# Nanobody design against Spiroplasma proline dipeptidase

The starting design is a 121-residue nanobody that sits with its CDR loops against strands, a helix and a loop of a Spiroplasma proline dipeptidase (possibly a single domain of the enzyme). All structures and binding outcomes here come from computation, and none has been measured.

Target sequence: MYIINKNEVFTSELVFKNSKFICFMSYVETQQDIINFLAKYKDKSATCNCYAYVIGKRRENIYKTDNGEIRNSAGRAILNNILNKELTNIIVLVIKYAGPVLLGFDSLQTIYGAITRKVIDLAPLTKISEYIKVGILFRPLNEIFVKELLSKYNIKITRRDFYRKNLLYTIIVNKTSNWTHELDALIVKGTIYSYKILR

Starting nanobody: QVQLQESGGGLVQAGGSLRLSCAASGRTSDIVTMGWFRQAPGKEREFVAAILWRGSFTNYADSVKGRFTISRDNAKNTVYLQMNSLKPEDTAVYYCAASEVNTMSGDFSYWGQGTQVTVSS

Modelled complex:
Amino acid sequence: MYIINKNEVFTSELVFKNSKFICFMSYVETQQDIINFLAKYKDKSATCNCYAYVIGKRRENIYKTDNGEIRNSAGRAILNNILNKELTNIIVLVIKYAGPVLLGFDSLQTIYGAITRKVIDLAPLTKISEYIKVGILFRPLNEIFVKELLSKYNIKITRRDFYRKNLLYTIIVNKTSNWTHELDALIVKGTIYSYKILR
Amino acid sequence: QVQLQESGGGLVQAGGSLRLSCAASGRTSDIVTMGWFRQAPGKEREFVAAILWRGSFTNYADSVKGRFTISRDNAKNTVYLQMNSLKPEDTAVYYCAASEVNTMSGDFSYWGQGTQVTVSS
């Protein structure tokens, strides 16, 4: 999953057969963020204000609306482009200022898709870190050395247990990092006995 | 509070050109849209042009389309109106306006004091 910059609203625009479209895209975490964004960027004087959003690490909160366009011509196209880019915690609003030429379903779907891709292409994407708990088992003699290594990599120790004559650390690691390669090397050196994924 | 200061008005012959400037000061970080309006004597104030403060999206009144260009310089917090091919009908007081919400021809919240543009035949 990817997110965009939290401190910036991105914009794009398109003109098609004298109809003008503007797009605003923002990072969002909460329903209040959605409300605030729409209050600021929706234009009541425009023909249509169509949007979609996705919130959550598992994209558990998804919404789309056509809001005055032909059913499934706007919101679906916007949402599909968000999903295809593996984005979350994002809202995309597309505003239409209609020209004299009426646009059909296929044209609208294409335009809403294109302006959404255009605004997404403006934003640098940051991969969401996915953290997991790992247990590491080692001799107490190595504790200072293990602590220094974990601190060097900014790895958080959440639990310290004493099991028989050994220490068991519960650590939080980035699932997408090279943590397995690093821990395997520590086993080979004898610095730790073993590790296992706890959740 | 946003304060707006227009400049660049004056007298010009028909067919000529003039460039208006509007400097914004105060709490400008919340501005979304800037625009120009005008009011001729005895008439209601009318929309001329608007620009999205972060982006290139613009809207123009039909009466000025193709002759007037709105632009901005965010580093100077300034919006411009380049007026070409001026007609006597363009004679008016021109007002700069700002909004903290997106609006391309709707109501604006902040207004300058205006600058006179007079186009002689």

Numbering runs sequentially along each chain, without an antibody scheme. In CDR1, Val32 rests on the target's helical Lys40 and Tyr41. CDR2 covers the target's strands: Leu52 lies on Ile22 and Phe24, Phe57 lies on Glu13, Lys20, Ile22 and Tyr97, and Ser56, Phe57 and Thr58 supply hydrogen bonds. In CDR3, Val101 meets target Lys40, Asn102 contacts target Phe24, Lys40 and Tyr41, and Met104 reaches target Asp43 and Tyr97. Each variant makes its substitutions in the current lead, initially this design, and is compared with it.

Variant 1. L52I with V101I is predicted to be harmful. Ile52 covers target Ile22 and Phe24 as leucine does, while Ile101 only grazes target Ala39 and Lys40, giving up valine's packing on the lysine. The extra carbon may fit poorly beside the helix.

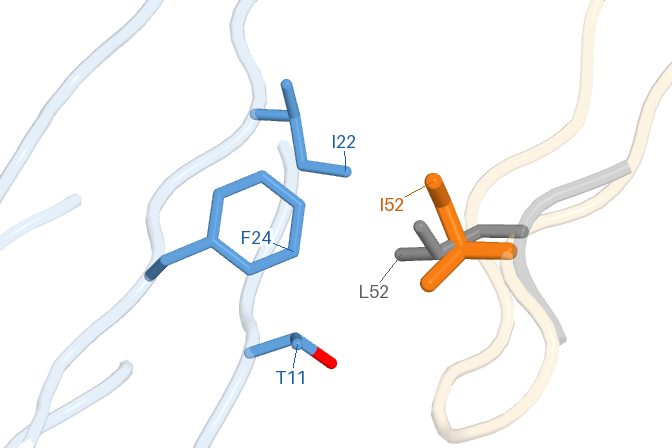
L52I near target Thr11, Ile22 and Phe24, with the old side chain gray, the new one orange and target residues blue. Throughout, dashed lines are the polar contacts of just the one model drawn; the text follows the consensus of the predictions, so the two can differ.

Variant 2. D30N with N102F comes out far ahead in the prediction and becomes the current lead. Phe102 gives up asparagine's hydrogen bond to the target Tyr41 backbone but keeps the backbone bond to Lys40 and the packing on Phe24 and Tyr41, adding Ile22, Asp43 and Ile95. Binder Thr103 gains a hydrogen bond to target Asp43, while Leu52 loosens from target Ile22. Asn30 loses aspartate's faint touch on target Lys40, so the ring filling a largely hydrophobic patch is the likelier cause.

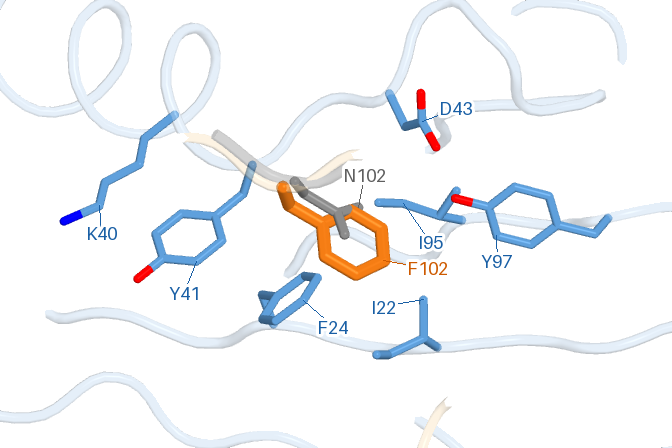
N102F among target Ile22, Phe24, Lys40, Tyr41, Asp43, Ile95 and Tyr97.

Variant 3. F57N with V101A gives a much poorer predicted binder. No reliable pose emerges, so the new contacts are unknown. In the current lead, Phe57 spans target Glu13, Lys20, Phe21, Ile22 and Tyr97, and Val101 leans on target Lys40; both replacements offer less nonpolar surface.

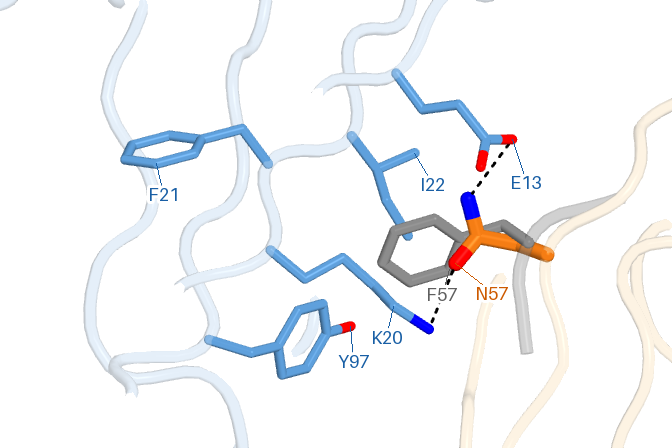
F57N with target Glu13, Lys20, Phe21, Ile22 and Tyr97.

Variant 4. For F57L with F102W, the predicted effect is strongly negative. Leu57 retains only target Glu13 and Ile22. Trp102 hydrogen-bonds to target Tyr97 but leaves Asp43 and Ile95, and binder Ser56, Thr103 and Met104 lose hydrogen bonds. Leucine may cover too little, and tryptophan may be too large to seat well.

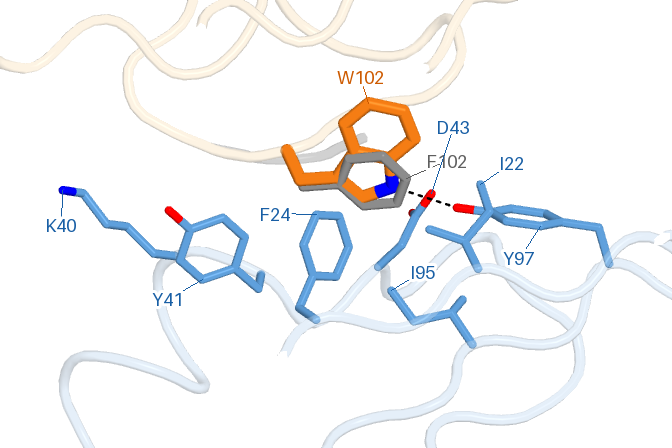
F102W among target Ile22, Phe24, Lys40, Tyr41, Asp43, Ile95 and Tyr97.

Variant 5. N59G with M104F underperforms badly in silico. Gly59 gives up only a light touch on target Lys20, but Phe104 loses methionine's packing on target Tyr97 and its backbone bond to Asp43. Binder Thr103 also releases that aspartate, although Val32 settles onto the target helix. A rigid ring may suit this spot less than a flexible chain.

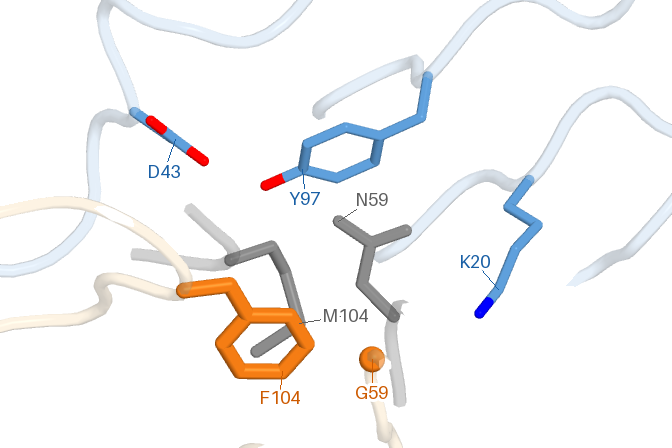
M104F and N59G with target Lys20, Asp43 and Tyr97.

Variant 6. V32L with S105W comes out behind in the prediction. Leu32 packs against target Lys40 and Tyr41, which valine only brushes in the current lead. Trp105 keeps a hydrogen bond to target Ser45 and adds packing there. However, the bonds from Phe57 to target Glu13 and from Thr103 to target Asp43 disappear, perhaps because the added bulk displaces the loops.

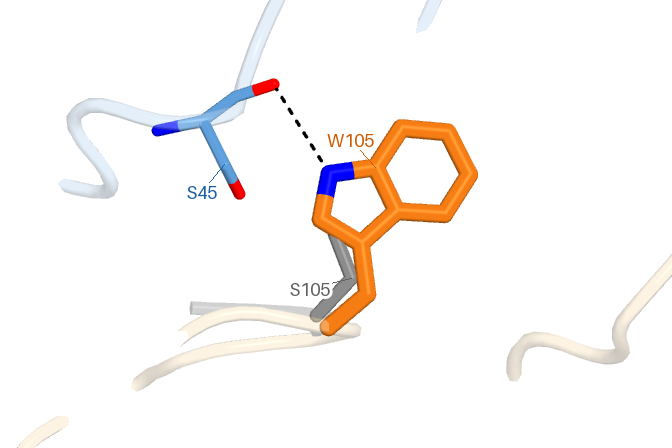
S105W beside target Ser45.

Variant 7. F57Y with F102L is predicted to be very harmful. Tyr57 loses target Glu13 and Phe21, and Leu102 falls short of target Ile22. Binder Thr58, Thr103 and Met104 lose hydrogen bonds, despite new contacts from Val32 and Ser56. Even these conservative substitutions seem to disturb a close fit.

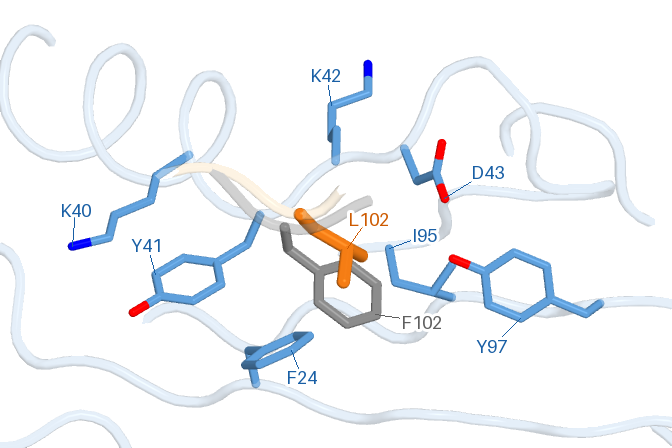
F102L with target Phe24, Lys40, Tyr41, Lys42, Asp43, Ile95 and Tyr97.

Variant 8. E100L with S105G outperforms the current lead in silico and replaces it. Leu100 skims target Lys40, as glutamate does. Gly105 drops serine's hydrogen bond to target Ser45, and binder Leu52 slips off target Phe24. The contacts do not explain the gain.

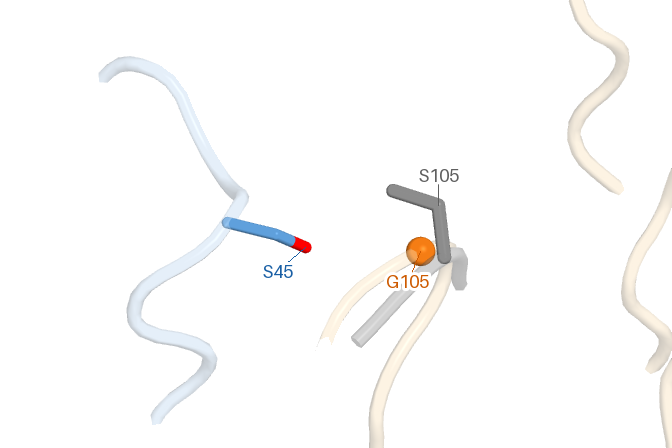
S105G beside target Ser45.

Variant 9. V32L with L52F yields a better predicted binder, which is carried forward as the current lead. Leu32 turns a glancing contact into packing on target Lys40 and Tyr41. Phe52 covers target Thr11, Ile22 and Phe24, where leucine now just grazes Ile22. Both larger side chains plausibly fill gaps, though V32L also appears in variant 6 and its own contribution is unclear.

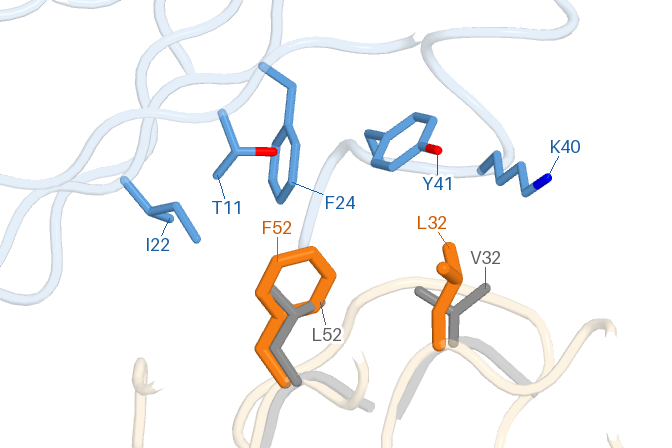
L52F and V32L with target Thr11, Ile22, Phe24, Lys40 and Tyr41.

Variant 10. L32N with F57R falls far behind in the prediction. There is no trustworthy pose from which to read contacts. The pair puts polar groups where nonpolar side chains cover the target's helix and strands, and arginine would bring positive charge near target Lys20.

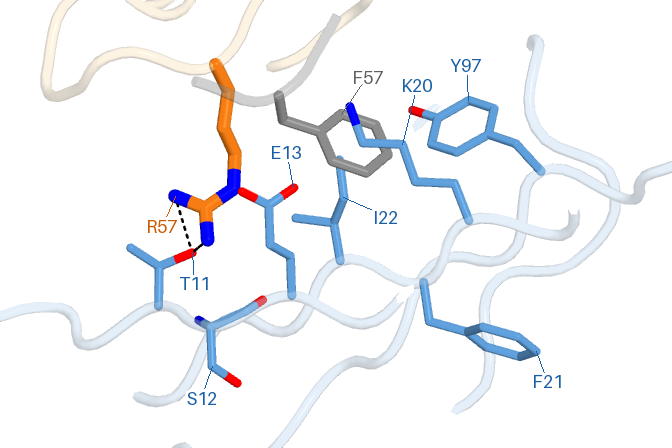
F57R with target Thr11, Ser12, Glu13, Lys20, Phe21, Ile22 and Tyr97.

Variant 11. The predicted effect of V101G with G105T is negative. Thr105 restores a hydrogen bond to target Ser45, and Phe102 picks up target Tyr97, but Gly101 scarcely meets target Lys40. Losing valine's packing on the lysine's hydrocarbon stem may outweigh those additions.

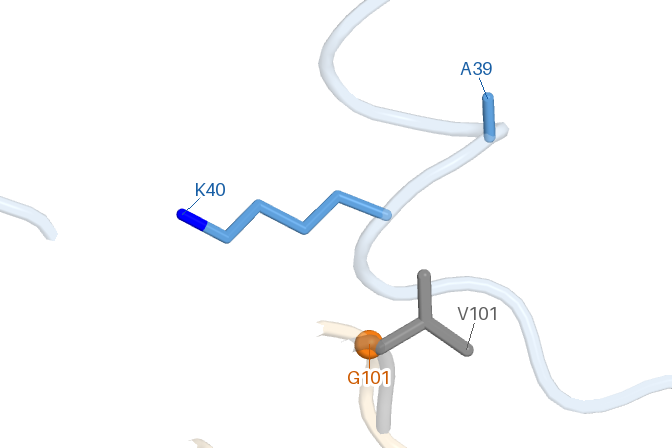
V101G near target Ala39 and Lys40.

Variant 12. V101Y with T103Y is a far poorer predicted binder. Tyr101 extends its packing from target Lys40 to Ala39, but Tyr103 trades threonine's hydrogen bond to target Asp43 for faint contact with Lys42 and Asp43. Phe102 also leaves that aspartate, and Phe57 leaves target Phe21. The rings may be too bulky for this stretch of CDR3.

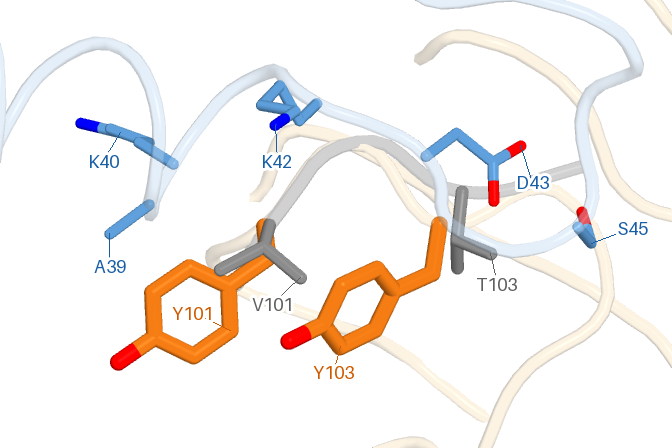
V101Y and T103Y with target Ala39, Lys40, Lys42, Asp43 and Ser45.

Variant 13. F57I with F102P underperforms by a wide margin in silico. Ile57 gains target Val15 and a backbone bond to Glu13 but loses Phe21 and Tyr97. Pro102 leaves target Ile22 and Asp43 and, lacking an amide hydrogen, loses the backbone bond to Lys40. Binder Thr103 and Met104 no longer bond to target Asp43, suggesting that the disruption spreads along the loop.

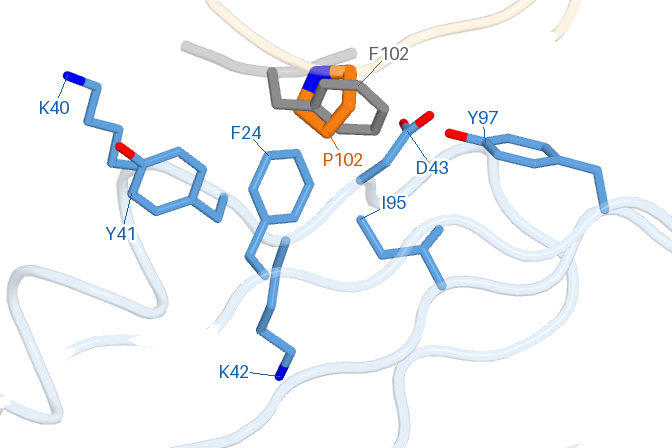
F102P with target Phe24, Lys40, Tyr41, Lys42, Asp43, Ile95 and Tyr97.

Variant 14. F57M with F102G is predicted to be severely harmful. The complex cannot be placed with confidence. Both rings with the broadest contacts are gone, and glycine leaves no side chain to cover target Ile22, Phe24, Tyr41 and Ile95.

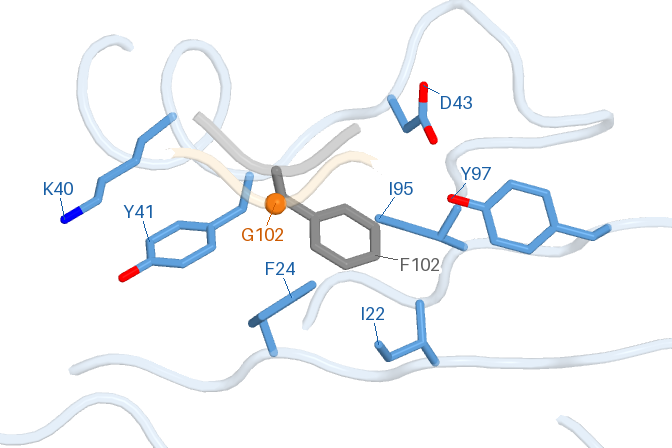
F102G with target Ile22, Phe24, Lys40, Tyr41, Asp43, Ile95 and Tyr97.

Variant 15. For S56V with N59D, the prediction is strongly negative. Ser56 and Asn59 only lightly touch target Glu13 and Lys20, respectively, and neither replacement holds a lasting contact. The nanobody shifts position, and Phe52 loses target Ile22. Such weak original contacts do little to explain so large an effect.

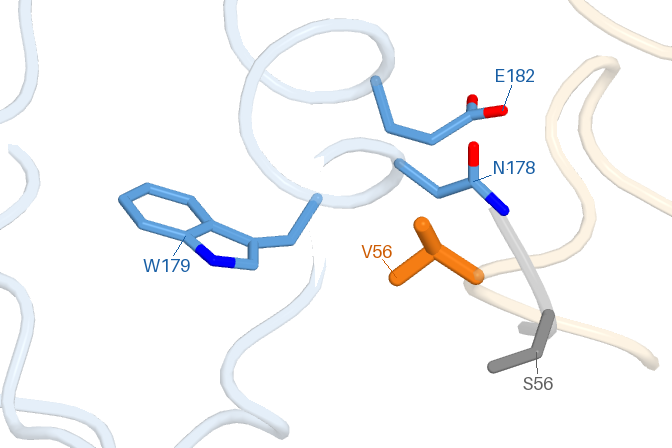
S56V with target Asn178, Trp179 and Glu182, showing the old binder laid onto the new pose.

Variant 16. F102Y with G105L comes out far behind in the prediction. Tyr102 keeps most of phenylalanine's contacts and hydrogen-bonds to target Tyr97, but loses Ile22. Leu105 packs on target Ser45. The hydroxyl may draw the ring away from the hydrophobic patch, or leucine may crowd the loop.

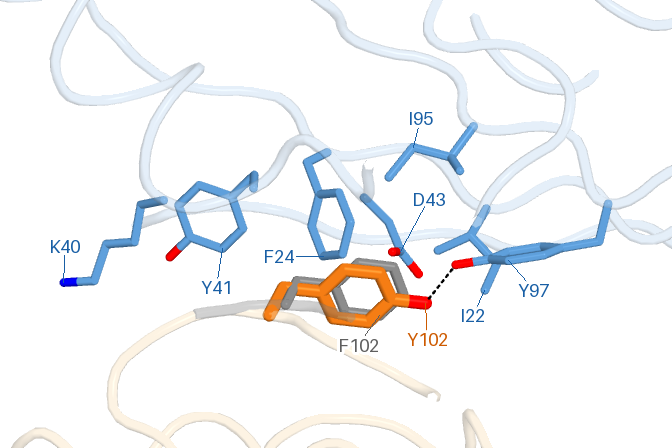
F102Y among target Ile22, Phe24, Lys40, Tyr41, Asp43, Ile95 and Tyr97.

Variant 17. F52P with M104F greatly underperforms in silico. Pro52 abandons target Thr11, Ile22 and Phe24. This time Phe104 keeps target Tyr97 and the backbone bond to Asp43, and adds Ile22. Yet Phe57 exchanges target Phe21 and Tyr97 for Val15, and Thr103 loses its bond to target Asp43, as in variant 5. Phe104 may unsettle its neighbors, on top of the packing lost at position 52.

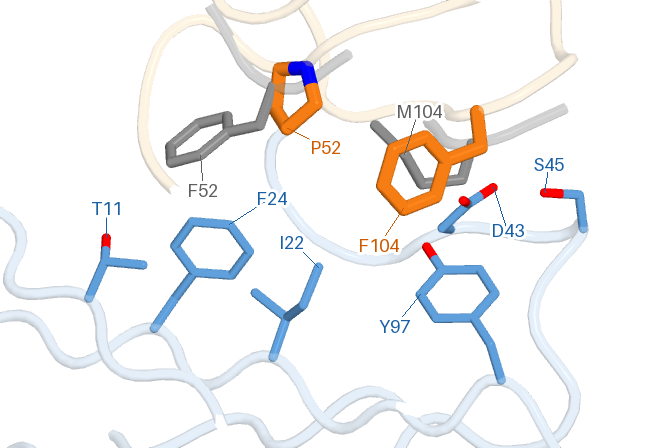
M104F and F52P with target Thr11, Ile22, Phe24, Asp43, Ser45 and Tyr97.

The best design overall is variant 9, carrying D30N, V32L, L52F, E100L, N102F and S105G. It is a far better predicted binder than the start, with a confidently modelled interface.

Final nanobody: QVQLQESGGGLVQAGGSLRLSCAASGRTSNILTMGWFRQAPGKEREFVAAIFWRGSFTNYADSVKGRFTISRDNAKNTVYLQMNSLKPEDTAVYYCAASLVFTMGGDFSYWGQGTQVTVSS

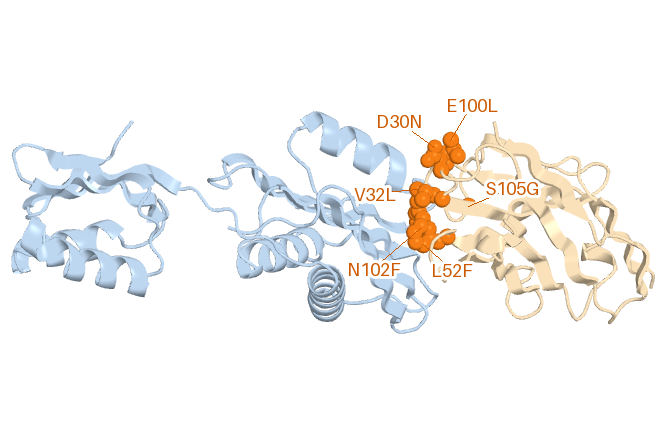
The whole final complex, with the target pale blue, the binder pale orange and side chains that differ from the start as orange spheres.

Because substitutions come in pairs, preferences at single positions are inferences. The predictions favor phenylalanine at binder positions 52, 57 and 102, all converging on target Ile22. Phe52 also covers target Thr11 and Phe24, Phe57 spans the strands from Glu13 to Tyr97, and Phe102 reaches Phe24, Tyr41 and Ile95. Against the target's Lys40 helix, they favor moderate aliphatic side chains such as Leu32 and Val101. Around this core they favor backbone hydrogen bonds from Thr58 to target Lys20 and from Phe102 to target Lys40, with small, polar Thr103 and flexible Met104 holding target Asp43.

The predictions argue against replacing Phe57 or Phe102, even with other aromatics, and against rings at 103 or 104, proline at 52, and changing Ser56 and Asn59 together. At 105 they favor glycine, since extra contact with target Ser45 never accompanies a predicted gain.